# Side-chain replacements in a nanobody designed against a fungal peroxiredoxin

The starting design was a 116-residue nanobody (VHH), modelled against a site formed mostly by loops on a thioredoxin-dependent peroxiredoxin from Agaricomycetes.

Target sequence: MTFQSLIGKPAPSITLPNYDGQTFTFTPGGTGLPAAIFFYPHAGTYGCTREACQFRDAIAEKHTFKPGRVQIIGISTDSVKKQQAFVEKEKLTYPVLSDVDKVAVTAYGVGKGLMGLATVARVTFIIDKKGILRDALDATVNYGAHSKFVSKWLDKLDEEDKAAAPATT

Starting nanobody: QLQLVESGGGLVQAGGSMRLSCAASGSIIDYIMGWHRQAPGKQRELVAAILEDVRGYFDSVKGRFTISRDNTKNTVYLQMNSLKVEDTAVYYCARVIDEKNKEWYWGQGTQVTVSS

In silico complex, binder last:
Amino acid sequence: MTFQSLIGKPAPSITLPNYDGQTFTFTPGGTGLPAAIFFYPHAGTYGCTREACQFRDAIAEKHTFKPGRVQIIGISTDSVKKQQAFVEKEKLTYPVLSDVDKVAVTAYGVGKGLMGLATVARVTFIIDKKGILRDALDATVNYGAHSKFVSKWLDKLDEEDKAAAPATT
Amino acid sequence: QLQLVESGGGLVQAGGSMRLSCAASGSIIDYIMGWHRQAPGKQRELVAAILEDVRGYFDSVKGRFTISRDNTKNTVYLQMNSLKVEDTAVYYCARVIDEKNKEWYWGQGTQVTVSS
Repeated sequence: MTFQSLIGKPAPSITLPNYDGQTFTFTPGGTGLPAAIFFYPHAGTYGCTREACQFRDAIAEKHTFKPGRVQIIGISTDSVKKQQAFVEKEKLTYPVLSDVDKVAVTAYGVGKGLMGLATVARVTFIIDKKGILRDALDATVNYGAHSKFVSKWLDKLDEEDKAAAPATT
Repeated sequence: QLQLVESGGGLVQAGGSMRLSCAASGSIIDYIMGWHRQAPGKQRELVAAILEDVRGYFDSVKGRFTISRDNTKNTVYLQMNSLKVEDTAVYYCARVIDEKNKEWYWGQGTQVTVSS
């Protein structure tokens, strides 16, 4: 199964350890907020660090990324210990989950990176406020594309919400 | 046009070490680079790959081979330690053209021969 078959369908739920060892649950549509879930090959590598920091900076700097408007979640197959070191070093401000058993990787249909020699590709998913998986970006080489992809989709979802709002007289 | 030129191959005794180099005529920074090998009568197989500092290895070489790169020289390296007769092959440097279609741009190859 590939992630493409999931587009337009309810996103899979996730229950995984967060970087601090506490269980984190993502319930699609449960908060009434859109979500962006980004999978990355390996915590602490240059591209993964740049990608994670771009999301951190977007949360600090952009209105559409503020807490209470979107859930940002990072996932890799690194251990909780490695994810914790990654979060502390880079001062990340969102959940960073450890998927050592590839439960979320499998559920989302994320393939292997590095032409099959790495455990996970770099894929970012957009999930709307109703829990529907709307799109995904599979761009392992272009790590900088993922935060822009999310930003574009958040603007689009906001416009959809405005268009669906009842007119006031 | 991209050119990949391998060097550093030759004859080495089993248990020995060898370092292969691959000079690229263009930037390697934003690309997956890899080393493949083809032993006589065998299919070409991916041995190691690198994207920035993310590295991956085929199981039979893990712990013995190290892929690395120098972006300022547009050069990729394969350090091969604890060489075995089974490592005898033509080694090809490659750059990914299309990851989804598994397309590579190939170098001309360099022979590595491991004698017992």

All structures and binding outcomes here are predictions, with no experimental measurements behind them. Numbering is sequential along each chain and follows no antibody scheme.

The nanobody's CDR2 lay across target T45, Y46, G47, L114, T140 and V141, and I32 of CDR1 rested on target L114 and V141. V96, E99, K102 and W104 of CDR3 gathered around target M115, while framework L46 met target M115 and L117. Each variant was made from, and compared with, the best design so far, called the reference.

1. The first variant combined G to R at position 56 with K to L at position 102. G56 had grazed target L114 and L117, and K102 had lain against target M115. The pair was predicted to diminish binding and was dropped. No reliable pose emerged. Arginine may have been too large and polar for a place beside the target leucines, but its effect could not be separated from that of losing K102.

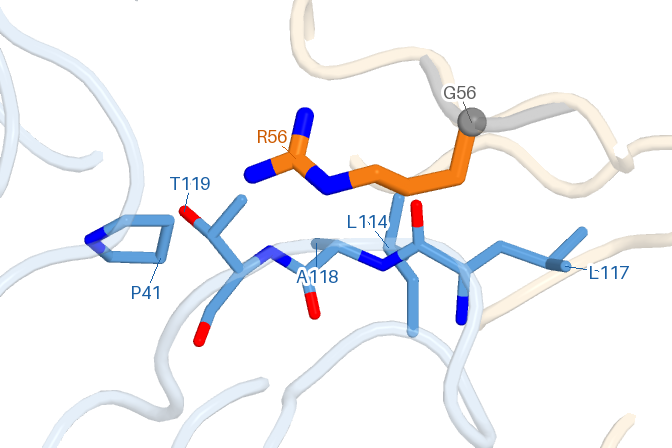
G to R at position 56, overlaid on the reference pose, with the old residue in gray, the new side chain in orange and target P41, L114, L117, A118 and T119 in blue. Each close-up shows one of several predicted models, with close polar atoms joined by dashes; the text follows the consensus of the predictions, so the two can differ.

2. A to W at position 49 replaced a CDR2 residue in light contact with target L114 and L117. Predicted affinity was lower, and A49 stayed. The complex could not be modelled with confidence, possibly because an indole ring needs far more room than the methyl group it displaced.

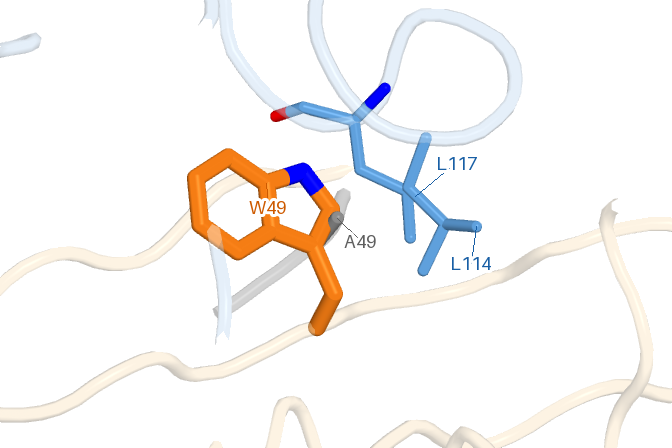
A to W at position 49, with target L114 and L117.

3. R to I at position 55 exchanged a charged side chain that only brushed target L114 for a branched hydrophobic one. The replacement was predicted to be neutral, and the reference was unchanged. Isoleucine made equally marginal contact with L114, suggesting that neither side chain contributed much at this edge of the interface.

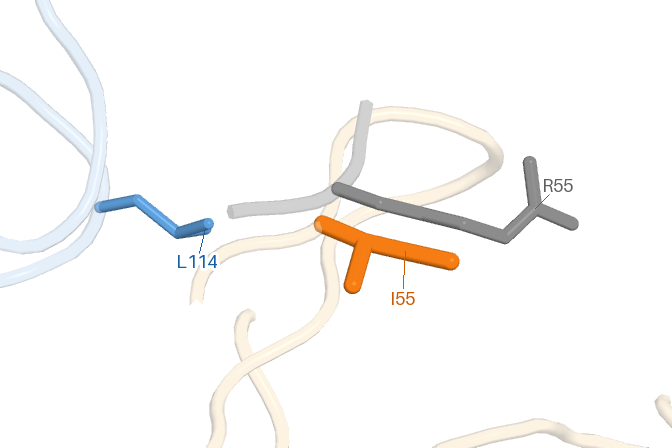
R to I at position 55, beside target L114.

4. I to M at position 32 was paired with D to Y at position 53. I32 had rested on target L114 and V141, while D53 had packed against target T45 and hydrogen-bonded to the backbone of target Y46. The variant scored below the reference and was set aside. Its placement was uncertain. Either the more flexible methionine or the loss of the aspartate's hydrogen bond could have been responsible.

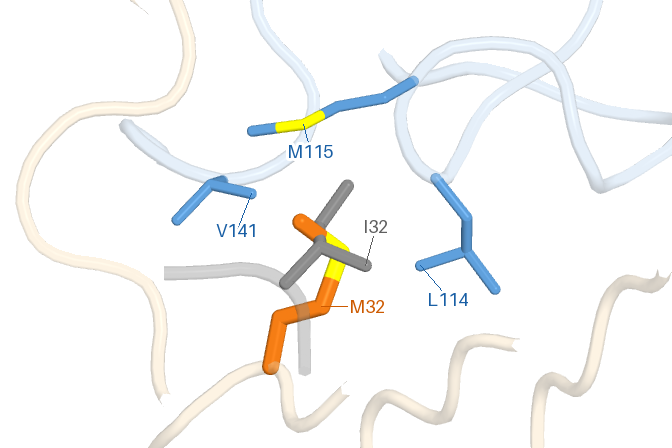
I to M at position 32, with target L114, M115 and V141.

5. A to L at position 49 put a medium-sized aliphatic group where alanine had skimmed target L114 and L117. This nanobody was predicted to bind more weakly and was not kept. It yielded no dependable pose. Since leucine and tryptophan both fared worse than alanine, space here was probably limited, despite the hydrophobic neighbours.

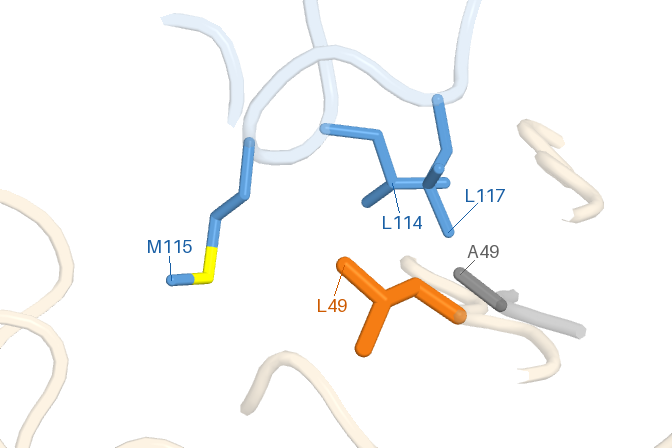
A to L at position 49, with target L114, M115 and L117.

6. V to F at position 96 enlarged one of the CDR3 side chains lying against target M115. The change was predicted to be deleterious, so V96 remained. The variant's contacts could not be assigned reliably, but a phenyl ring may have crowded the space that the target methionine occupied.

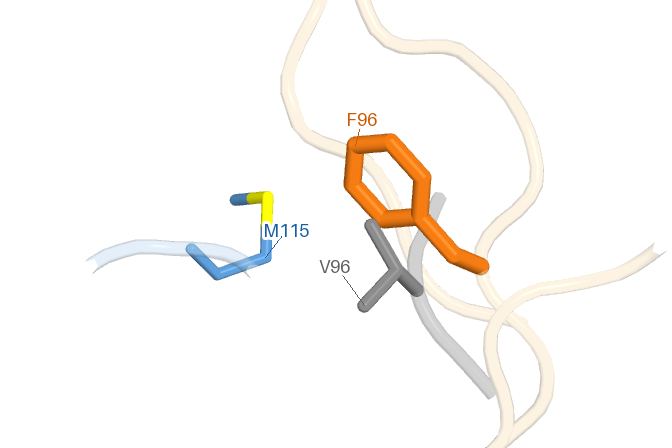
V to F at position 96, beside target M115.

7. L to Y at position 51 introduced an aromatic ring where leucine had met target T140 and V141. Predicted affinity was about the same, and the variant was not adopted. Tyrosine preserved that packing and added a hydrogen bond to the V141 backbone. The cost of removing water from its hydroxyl may have cancelled any gain.

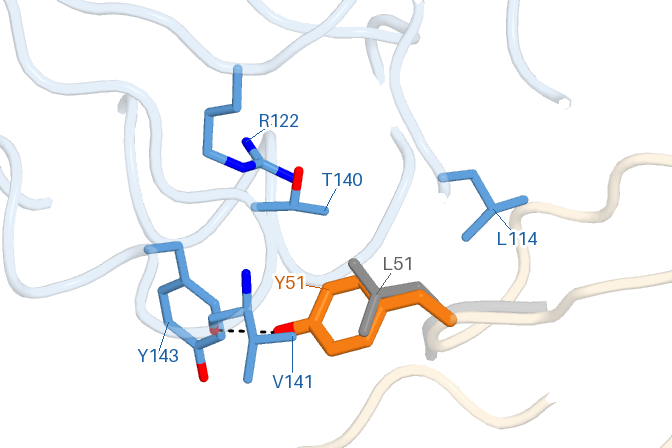
L to Y at position 51, with target L114, R122, T140, V141 and Y143.

8. I to V at position 32 came together with R to N at position 55. I32 had sat against target L114 and V141, whereas R55 had scarcely reached L114. The combination was predicted to diminish binding and was discarded. No clear binding geometry was obtained. Position 55 had already tolerated isoleucine, so lost packing from the shorter valine was a plausible cause, although neither replacement was tested alone.

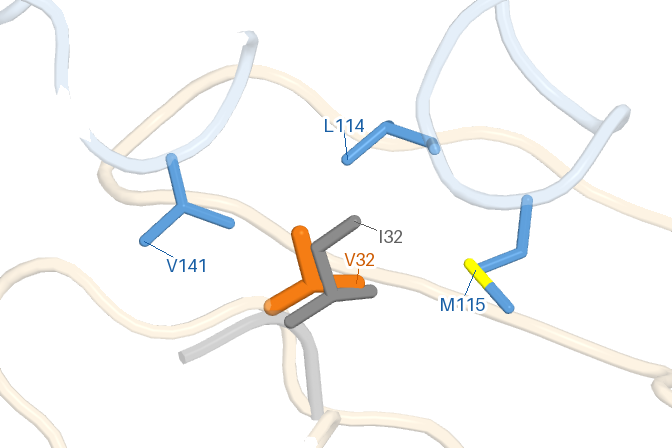
I to V at position 32, with target L114, M115 and V141.

9. L to F at position 51 substituted a plain phenyl ring for the leucine contacting target T140 and V141. This was predicted to boost binding, and the variant became the reference. F51 packed against V141, while nanobody I32 took up contact with T140. The comparison with tyrosine suggested that this largely nonpolar patch suited a ring best when it carried no hydroxyl.

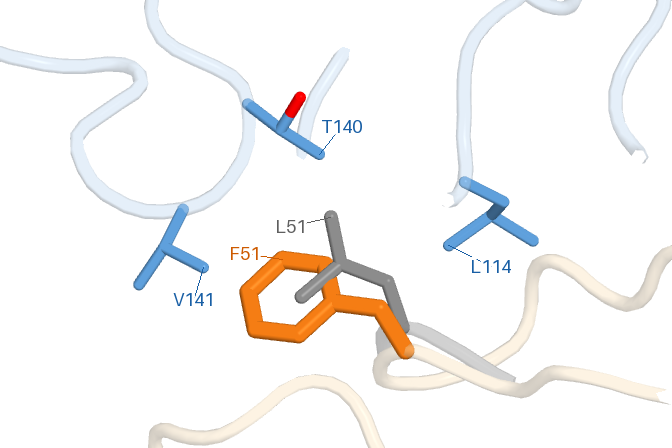
L to F at position 51, with target L114, T140 and V141.

10. R to L at position 55 and Y to R at position 57 were added to the design carrying F51. R55 had lightly touched target L114, and Y57 had done the same at target L117. Predicted affinity was far lower, and neither replacement was retained. The pose was unreliable. Given the neutral result for isoleucine at position 55, the likelier cause was the exchange of an aromatic ring for a charge near L117.

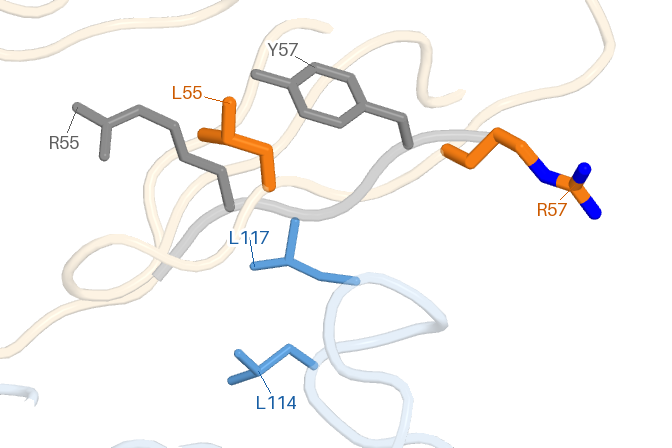
R to L at position 55 and Y to R at position 57, with target L114 and L117.

11. D to G at position 53 was combined with E to K at position 103. D53 had engaged target T45 and the backbone of target Y46, while E103 in CDR3 had no persistent target contact. The variant scored below the reference and was dropped. G53 only grazed T45 and lacked the hydrogen bond to Y46. K103 made no steady contact, and nanobody V54 gained packing against target P41. Loss of the aspartate probably explained the decline, though the charge reversal could have contributed.

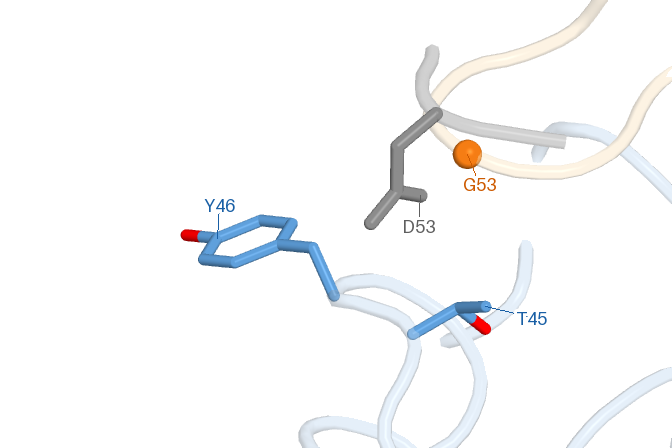
D to G at position 53, with target T45 and Y46.

12. Y to R at position 57 was next paired with K to T at position 102. Y57 had brushed target L117, and K102 had packed against target M115. The nanobody was predicted to bind much more weakly, leaving the reference in place. It could not be positioned confidently. Both variants containing R57 thus fell steeply, which pointed to that replacement without isolating it, since the shorter threonine might also have covered M115 less well.

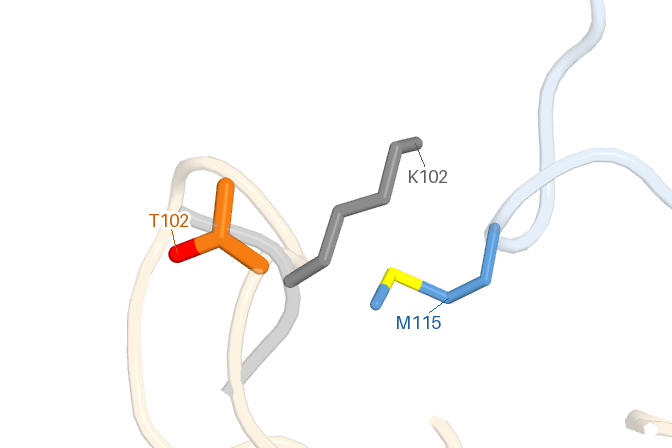
K to T at position 102, overlaid on the reference pose, beside target M115.

13. V to D at position 54 accompanied R to V at position 55. V54 had lain against target T45 and L114, with R55 at the fringe of L114. The pair was predicted to be beneficial, and both were carried into the new reference. D54 kept the valine's contacts, and it also packed against and hydrogen-bonded to target H42. V55 only skimmed H42 and L114. A carboxylate is a good partner for histidine, making D54 the likelier source of the gain, although the replacements were not separated.

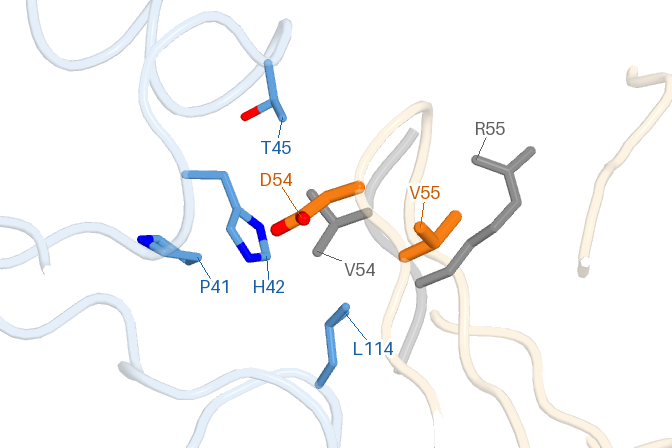
V to D at position 54 and R to V at position 55, with target P41, H42, T45 and L114.

14. F to N at position 58 put a small polar amide in place of a ring that had made glancing contact with target L117. The variant scored about level with the reference, and F58 was retained. Asparagine touched L117 just as lightly, so the interface appeared to depend little on this side chain.

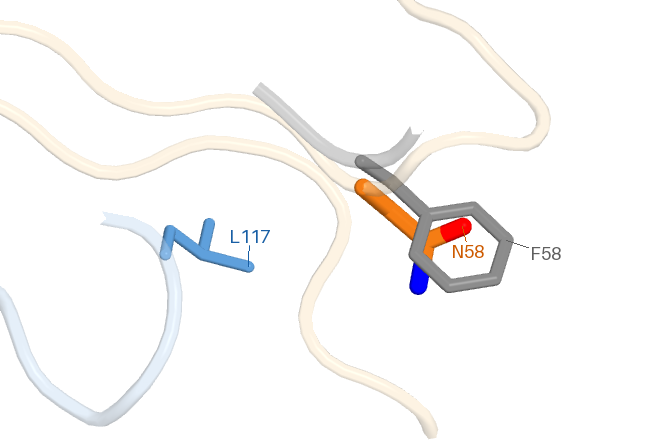
F to N at position 58, beside target L117.

15. E to W at position 52 replaced a glutamate that, in the current reference, lay against target Y46 and hydrogen-bonded to target Y143. The variant was predicted to bind more tightly and became the reference. W52 remained against Y46 but made no hydrogen bond to Y143. A broad aromatic surface next to the Y46 ring may have been worth more than the polar interaction it displaced.

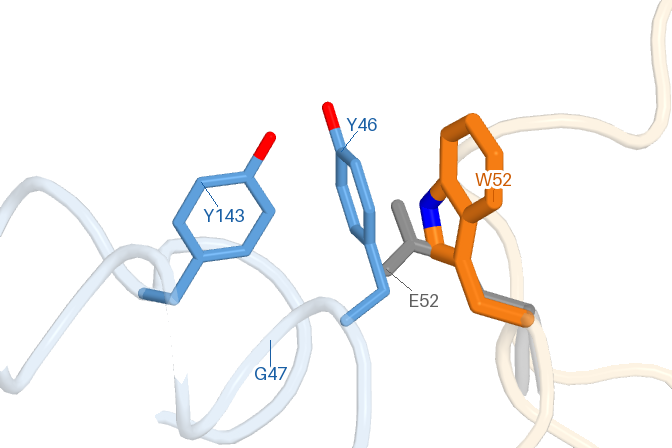
E to W at position 52, with target Y46, G47 and Y143.

16. F to M at position 51 exchanged the ring, by then resting on target V141 and Y143, for a flexible chain. Predicted affinity was lower, so F51 stayed. M51 retained only the V141 contact. Nanobody W52 gained packing against target G47, V141 and Y143, but I32 lost its contact with target V141, and D54 its contact with target T45. The rigid phenyl ring may have helped seat its neighbours, and the added tryptophan contacts apparently did not compensate.

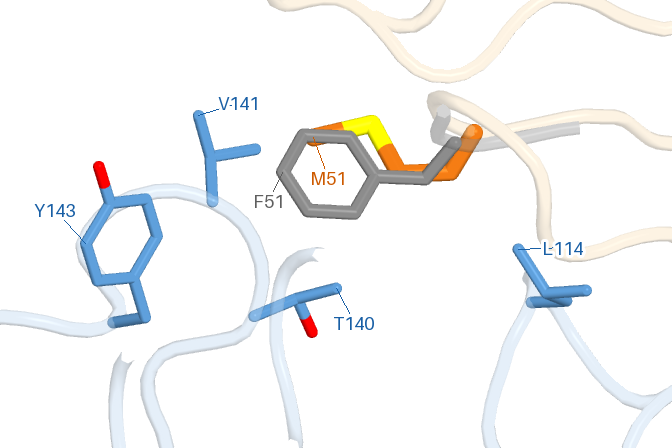
F to M at position 51, with target L114, T140, V141 and Y143.

17. D to L at position 53 substituted a nonpolar side chain of similar shape for the aspartate that met target T45 and hydrogen-bonded to the target Y46 backbone. This was predicted to diminish binding sharply and was not kept. L53 hardly reached T45 and lacked the backbone bond, and neighbouring D54 lost its hydrogen bond to target H42. The carboxylate at position 53 therefore seemed to anchor this stretch of CDR2.

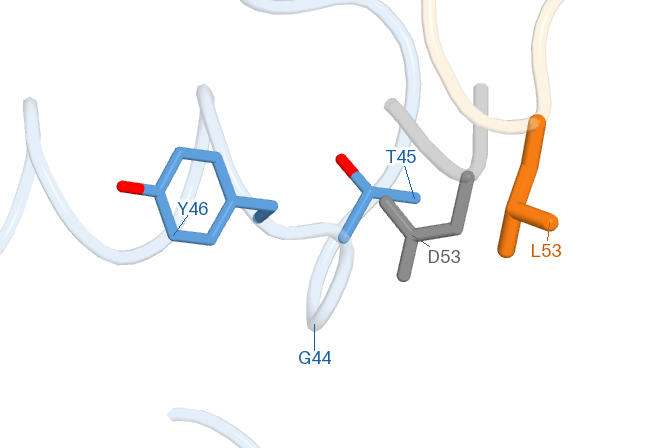
D to L at position 53, with target G44, T45 and Y46.

18. D to F at position 53 placed an aromatic ring where the same aspartate had engaged target T45 and Y46. The variant scored far below the reference and was discarded. F53 packed against Y46, but the backbone hydrogen bond was gone, as was the bond from nanobody D54 to target H42. Ring packing apparently could not stand in for these polar interactions.

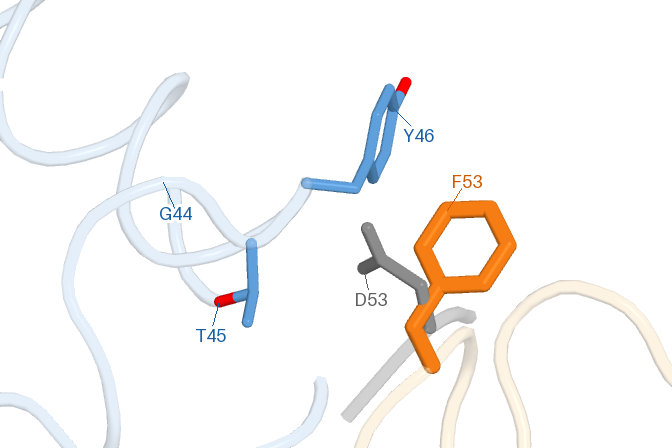
D to F at position 53, with target G44, T45 and Y46.

The best design overall was variant 15, which carried L to F at position 51, E to W at position 52, V to D at position 54 and R to V at position 55. Its predicted affinity was far higher than that of the starting design, and its interface was modelled with confidence.

Final nanobody: QLQLVESGGGLVQAGGSMRLSCAASGSIIDYIMGWHRQAPGKQRELVAAIFWDDVGYFDSVKGRFTISRDNTKNTVYLQMNSLKVEDTAVYYCARVIDEKNKEWYWGQGTQVTVSS

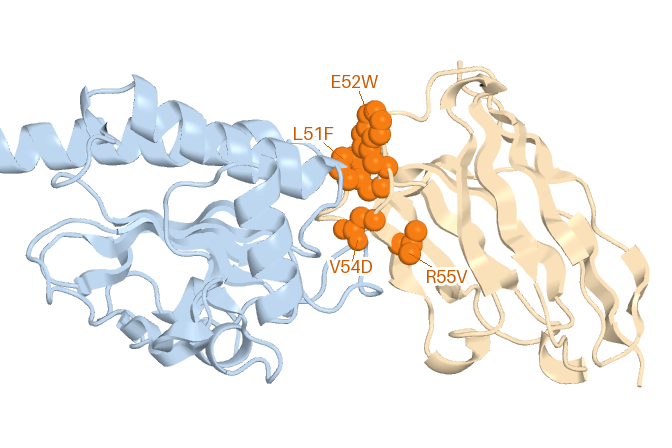
The whole final complex, with the target in pale blue, the nanobody in pale orange and the side chains that differ from the start as orange spheres.

Against this target, the predictions favored a CDR2 with aromatic residues at positions 51 and 52, followed by aspartates at 53 and 54. Phenylalanine suited position 51, against target V141 and Y143, better than leucine, tyrosine or methionine, and tryptophan suited position 52, against target Y46. D53 bonded to the Y46 backbone, and every variant lacking it fared worse. D54 bonded to target H42, although its predicted benefit was seen only together with V55.

The rest of the modelled interface was mainly hydrophobic packing. Nanobody I32 lay on target L114, T140 and V141, while L46, V96, E99, K102 and W104 surrounded target M115, with E99 also hydrogen-bonding to target T140. The predictions argued against added bulk at positions 49 and 96, and strongly against hydrophobic residues at position 53. On the less certain evidence of paired replacements, they also favored keeping I32, G56 and K102 and avoiding arginine at position 57. Positions 55 and 58 each accepted a very different side chain with little predicted effect.